Scientist: A phenylalanine sits in a loop at the binding site of our target, CoA pyrophosphatase from Actinomycetes. What does a 64-residue minibinder need to fit around it?

The target is: MCPGGSVSELAGLRAALAAGEPRRLGQFGAAPEGARRAAVLILLSDEPDPTVLLTERSAGLRAHAGQISFPGGGLDDGEHPVQGALREATEEVGLDPRLVTPIGCLPPAWVPVSGYRVTPVVASWEEPVALTPSDPAEVAGVLRPGLRHLADPATRVTATLPGGYRGPAFTSGEWFIWGLTAHLLDAVLRVGGWERPWPRDRHVPVPQRFLRDRVSDRAPR

The starting binder is: MTREELQQVVFETLKIMLPNLGFSDEELEKMTEAIMKFVDANGLSPEEAIEANKFLTAAYFSMR

Modelled complex:
Amino acid sequence: MCPGGSVSELAGLRAALAAGEPRRLGQFGAAPEGARRAAVLILLSDEPDPTVLLTERSAGLRAHAGQISFPGGGLDDGEHPVQGALREATEEVGLDPRLVTPIGCLPPAWVPVSGYRVTPVVASWEEPVALTPSDPAEVAGVLRPGLRHLADPATRVTATLPGGYRGPAFTSGEWFIWGLTAHLLDAVLRVGGWERPWPRDRHVPVPQRFLRDRVSDRAPR
Amino acid sequence: MTREELQQVVFETLKIMLPNLGFSDEELEKMTEAIMKFVDANGLSPEEAIEANKFLTAAYFSMR
């Protein structure tokens, strides 16, 4: 006897994105005219415990060294965000775009310091494969944490910065995910139906390593 | 609060959040202007603008 077909854990997320949810990513509103365009790839495995594809930037980079983020980068003129997100993932970790099925997008996030309007592209793959960095000088590692692990209240903390910033973050002892990446993961967990109650008052200062550019550091300014 | 007072608060918050990245005051002023354009375009109250500034600036640390 064949059991009934498995229900995709991504069904809630697909429905939310098709309905245009969320309409906003918190405070990430409209970009000014002329903002440079970027895309990131939020790639989820379509399995009972979905995983999400992340990269760790190499410590030797000029900016954002050691940062955990989605694959992605700037769009070429006229490039669709789906095309750009997949192209960047292929370049960074050798992802075969034929394995990937786009689902939809989260609302764009504008980041004034970089000048980029970032479109988060959400996609799935049913047969995940092991990926490795294409250039270890640029990408130090590939991570695929499970969404249920990220949603675990023990994983979730509120990151803080001087000046009063407070935002979602995820930590497991070996990695610390915060900033835009954490805001996007928080949105995925919420609209996809994986979010669990967690203590928002467990504050952790952003680790100092993310607040310095160690390789491009020059004399203090 | 006046728009100019808000602009100064935005600028000072960037200085607090970005001290080790080597941005000049001129660069911080350009970023402040971009944030103020966002505030104007989205009709944000001063309180909303101050919170948006924190979120938008923190996103810098996680971008590629």

Colleague: That is target Phe28. The binder's third helix lies against it and against target Val111, Tyr165 and Trp178, while its second helix covers target Trp110, Pro112 and Val113. All structures and outcomes here are computed predictions about the interface, with nothing measured.

Scientist: What does F55L do in the binder's third helix?

Colleague: It ranks far better and becomes the incumbent. Phenylalanine touches target Gln27 and His183; leucine keeps both and adds Phe28. The second helix also gains contacts with target Pro112 and Val113, while binder Ser62 and Met63 lose some packing, so the benefit may involve the whole binder settling differently.

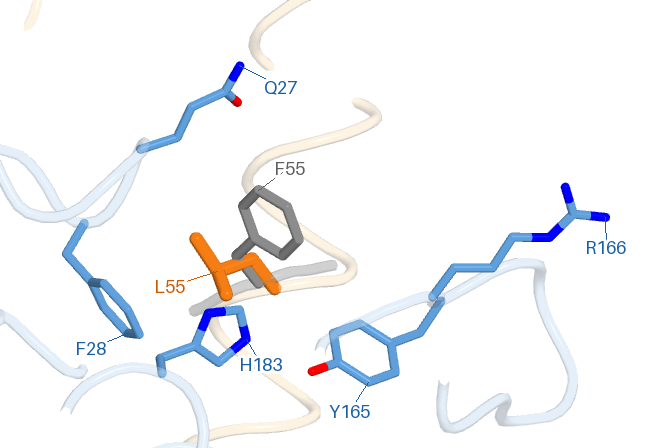
F55L near target Gln27, Phe28 and His183, with the old side chain gray, the new one orange and target residues blue. Each close-up shows one of several predicted models, with close polar atoms joined by dashes; the text counts only contacts that most of the models share.

Scientist: And M63R, at the end of that helix?

Colleague: That is a large predicted loss. Methionine rests against target Val111 and Leu180, whereas the arginine design cannot be placed reliably on the target. A long, charged side chain probably suits those nonpolar neighbours poorly.

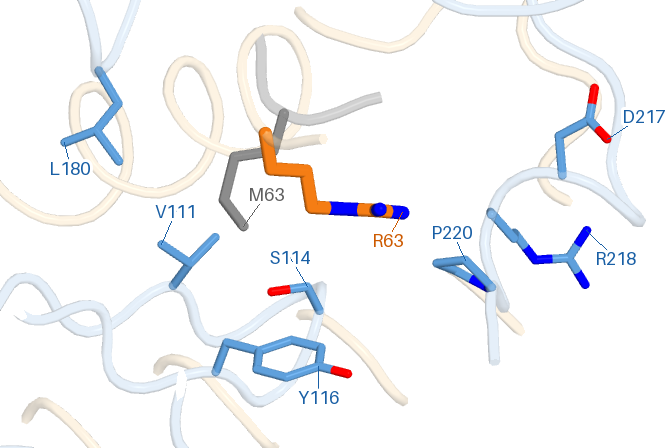
M63R beside target Val111, Ser114 and Leu180.

Scientist: How about G22A+I35K+L55P?

Colleague: It underperforms badly in silico, with no dependable binding arrangement. Binder Gly22, in a loop, has no stable contact to lose, but Lys35 puts a charge where isoleucine meets target Val113. Pro55 may distort the third helix where leucine meets target Phe28. Either is a plausible cause, though neither is isolated.

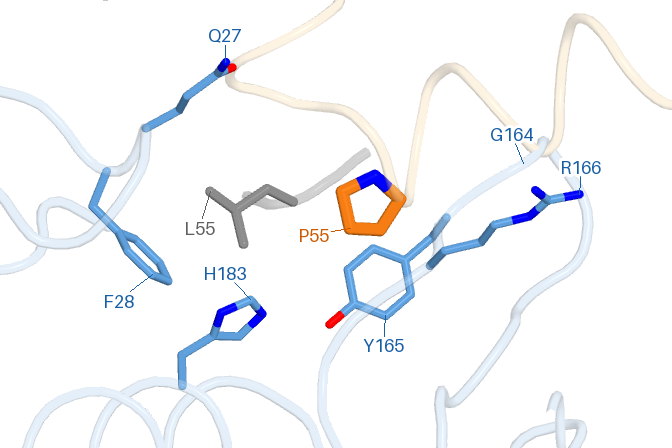
L55P laid onto the earlier design's pose, near target Gln27, Phe28 and His183.

Scientist: What happens with F61I, also in the third helix?

Colleague: The modelled interaction gets much stronger, so the incumbent now carries F55L+F61I. Both side chains contact target Trp178, and the contacts don't explain the difference. A smaller hydrophobic group may simply fit more easily beside that ring.

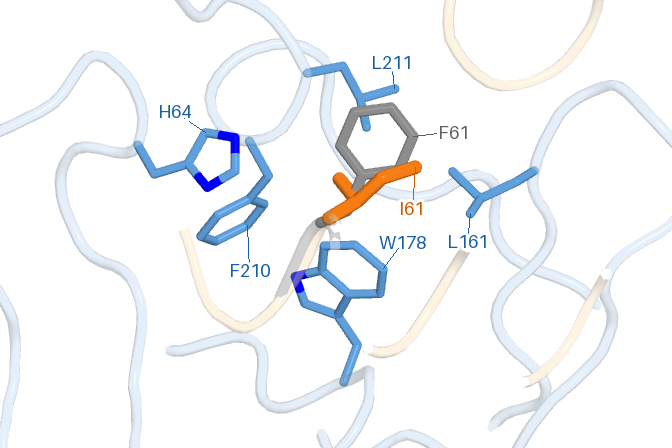
F61I among target Leu161, Trp178 and Leu211.

Scientist: What about F23K+L55F+A59V?

Colleague: It outperforms the incumbent in silico, and all three edits carry forward. Binder loop position 23 makes no lasting contact either way. The restored Phe55 keeps leucine's partners and adds target Gly26. Val59 retains alanine's contacts with target Phe28 and Val111 and reaches Leu180 too, although binder Asn42 loses its packing and hydrogen bond at target Gly29 and Ala30. Valine may fill a nonpolar gap, but the credit can't be divided, especially as leucine ranks better at 55 in the starting background.

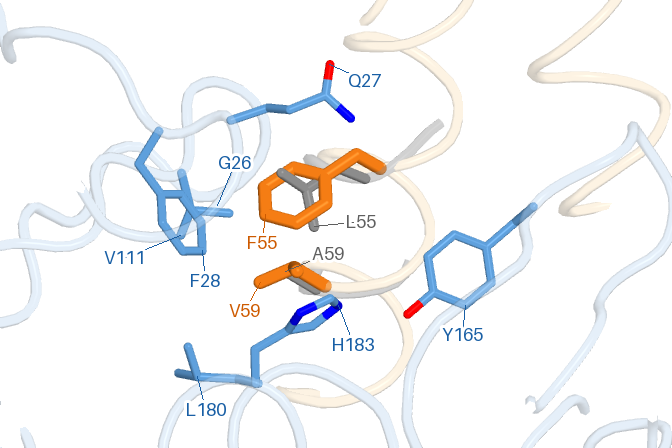
L55F+A59V with target Gly26, Phe28, Val111 and Leu180.

Scientist: Where does F55L+L56E+S62N land?

Colleague: It ranks worse. Leu55 gives up target Gly26, and Glu56 keeps target Pro112 but loses Phe28, as does binder Phe38. Asn62 adds hydrogen bonds with target Gln67 and Trp178, and binder Asn42 regains its bond to target Ala30. My inference is that these bonds can't repay lost packing and a charge near the aromatic ring.

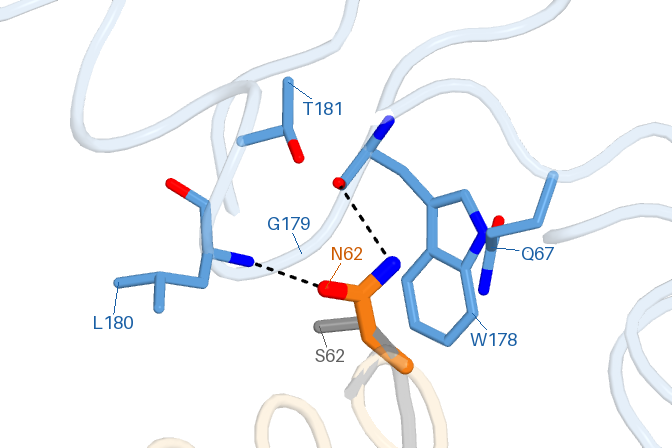
S62N near target Gln67, Trp178, Gly179 and Leu180.

Scientist: Does M63L change anything?

Colleague: The ranking holds about level, and the incumbent keeps methionine. Leucine touches the same target residues, Val111 and Leu180, as suits an exchange between similarly sized nonpolar side chains.

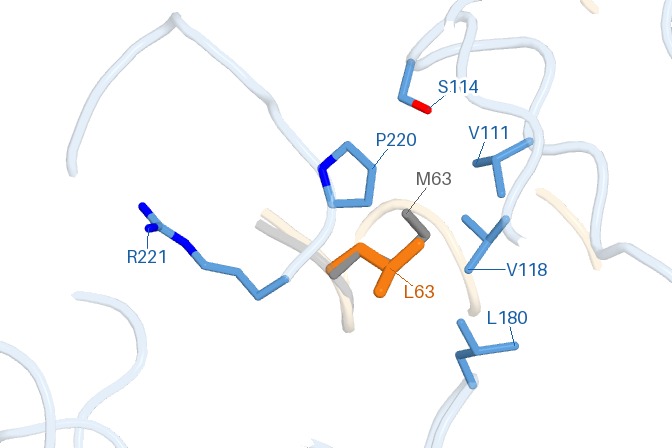
M63L beside target Val111, Val118 and Leu180.

Scientist: And A52L, earlier in the third helix?

Colleague: The modelled interaction gets weaker. Alanine's backbone hydrogen bond to target Gln27 gives way to leucine packing against that residue. Binder Phe38 also loses target Phe28, and binder Phe55 loses target Gly26, suggesting that the extra bulk nudges this target loop away.

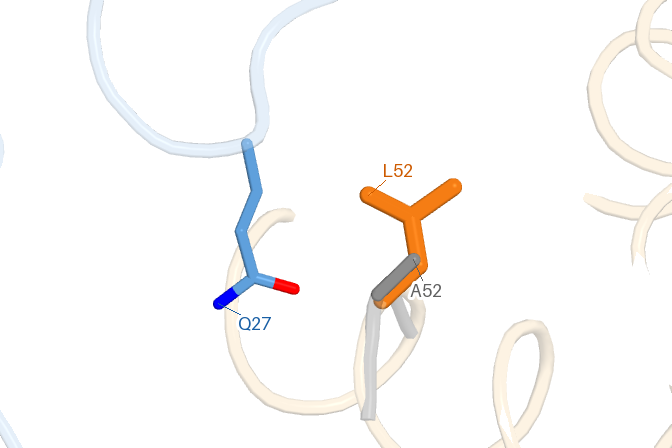
A52L next to target Gln27.

Scientist: How does L21R+E51Q+Y60T fare?

Colleague: It comes out as a predicted loss. In the binder's loop, Arg21 trades packing against target Arg212 for a hydrogen bond to the Leu211 backbone. Gln51 meets target Phe28, where glutamate only grazes Gln27. Thr60 merely brushes target Val111 and Pro112, whereas tyrosine covers Val113 and Ser114. Losing that broad ring may be the cost, but it never changes alone.

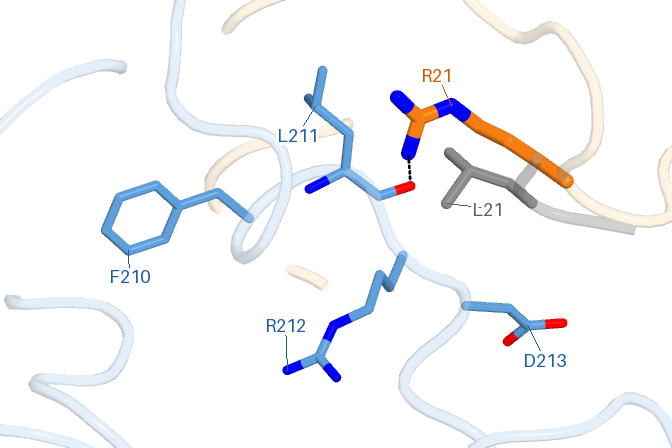
L21R near target Leu211, Arg212 and Asp213.

Scientist: What of I16E in the first helix?

Colleague: It roughly ties with the incumbent and isn't kept. Glutamate preserves isoleucine's contacts with target Pro162 and Gly163 and adds a hydrogen bond to the Gly163 backbone. The cost of pulling water off the charge may cancel that bond's benefit.

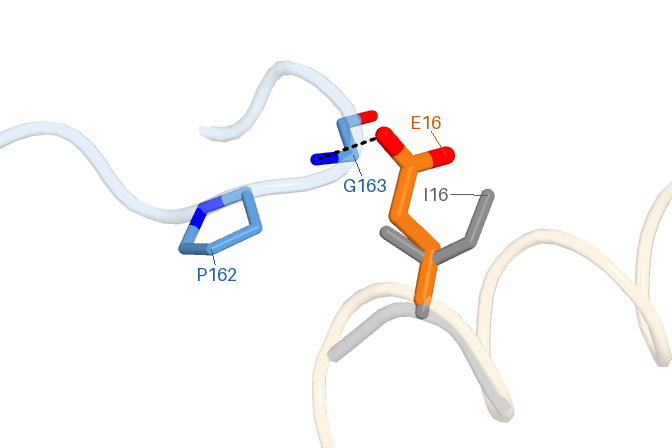
I16E against target Pro162 and Gly163.

Scientist: And N20Y, in the following loop?

Colleague: The modelled interaction is essentially unchanged, so Asn20 stays. Both residues touch target Arg212. Tyrosine adds target Leu211 but loses a backbone-to-backbone hydrogen bond with Asp213, which looks like an even trade.

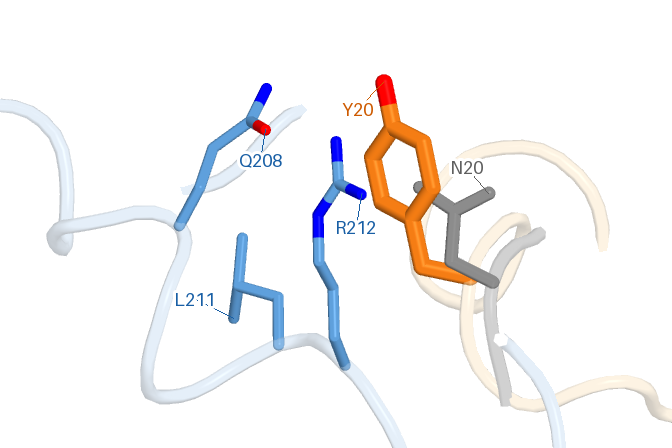
N20Y near target Gln208, Leu211 and Arg212.

Scientist: What does S45T do?

Colleague: It ranks about the same and isn't adopted. In this loop between the binder's second and third helices, neither small polar residue keeps in touch with the target.

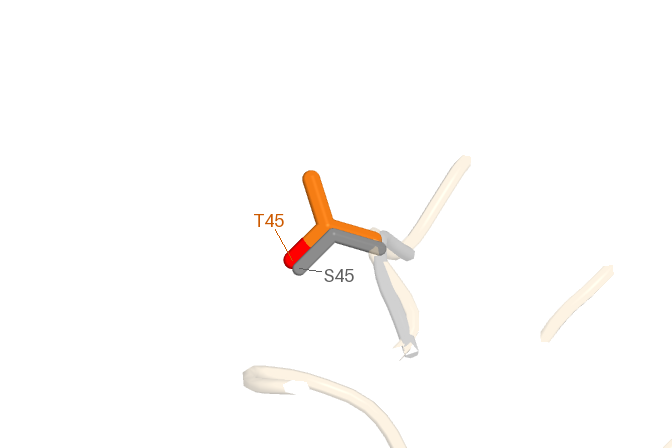
S45T, with no target residue close enough to draw.

Scientist: How about N42L+A58F+S62Y?

Colleague: That design ranks far worse, and its placement on the target is uncertain. In the incumbent, second-helix Asn42 just skims target Gly29 and Ala30, while binder Ala58 sits against target Tyr165. Binder Ser62 nestles against target Trp178 and Gly179 and hydrogen-bonds to the Leu180 backbone. Aromatic rings probably overcrowd those last two spots, though no single edit can be blamed.

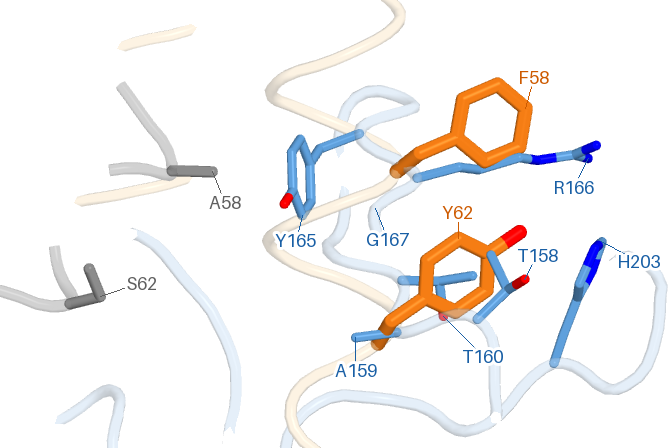
A58F+S62Y laid onto the earlier design's pose, near target Thr160, Tyr165 and Arg166.

Scientist: What about L21F in the binder's loop?

Colleague: There is no clear predicted gain or loss, and leucine remains. Phenylalanine keeps target Arg212 and adds Leu211 and Asp213, so touching more of this target loop doesn't necessarily help.

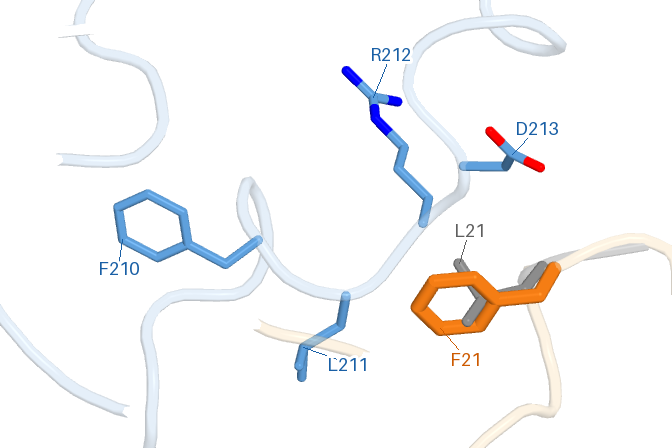
L21F alongside target Leu211, Arg212 and Asp213.

Scientist: And M63S?

Colleague: It performs on a par with the incumbent in silico, which stays. Serine keeps target Leu180 but loses Val111. With leucine and serine both tolerated, arginine's trouble at this position seems to be its charge or size rather than the loss of methionine's packing.

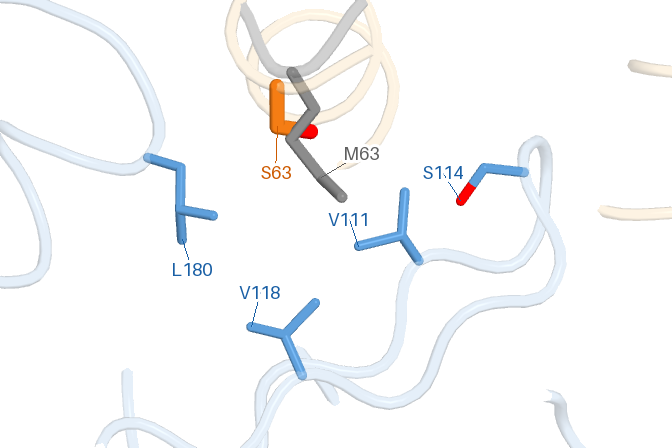
M63S beside target Val111, Ser114 and Leu180.

Scientist: Which design ranks best overall?

Colleague: The one carrying F23K+A59V+F61I, with position 55 back at phenylalanine. It ranks far better than the start, and its interface is predicted with confidence.

Its sequence is: MTREELQQVVFETLKIMLPNLGKSDEELEKMTEAIMKFVDANGLSPEEAIEANKFLTAVYISMR

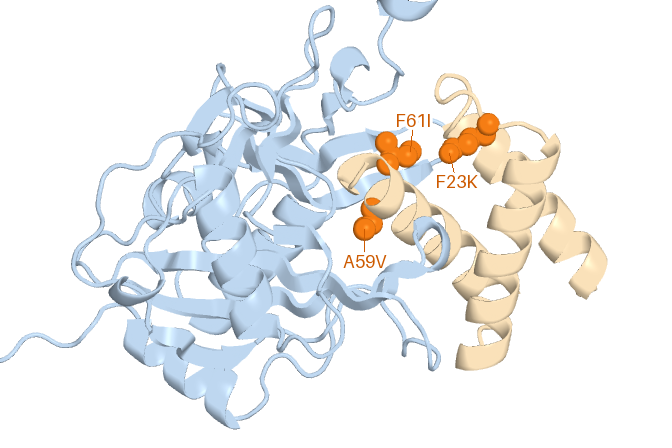
The final complex, with the target pale blue, the binder pale orange and the side chains of F23K+A59V+F61I as orange spheres.

Scientist: So what does this target want from a binder?

Colleague: The predictions favor a closely fitted, largely nonpolar third helix. Binder Phe55, Leu56 and Val59, joined by Phe38 from the second helix, gather around target Phe28, and leucine also serves at 55 in some backgrounds. Isoleucine is strongly preferred to phenylalanine at 61, beside target Trp178. The best design also covers target Val113 with binder Met31, Ile35 and Tyr60, and keeps small residues at 52, 58 and 62.

Avoid leucine's bulk at 52 and arginine at 63, where methionine, leucine and serine all serve. Combined edits argue more tentatively against charges at 35 and 56, proline at 55, a short side chain at 60, and rings at 58 and 62. Extra contacts from binder positions 16, 20 and 21 bring no predicted gain on their own.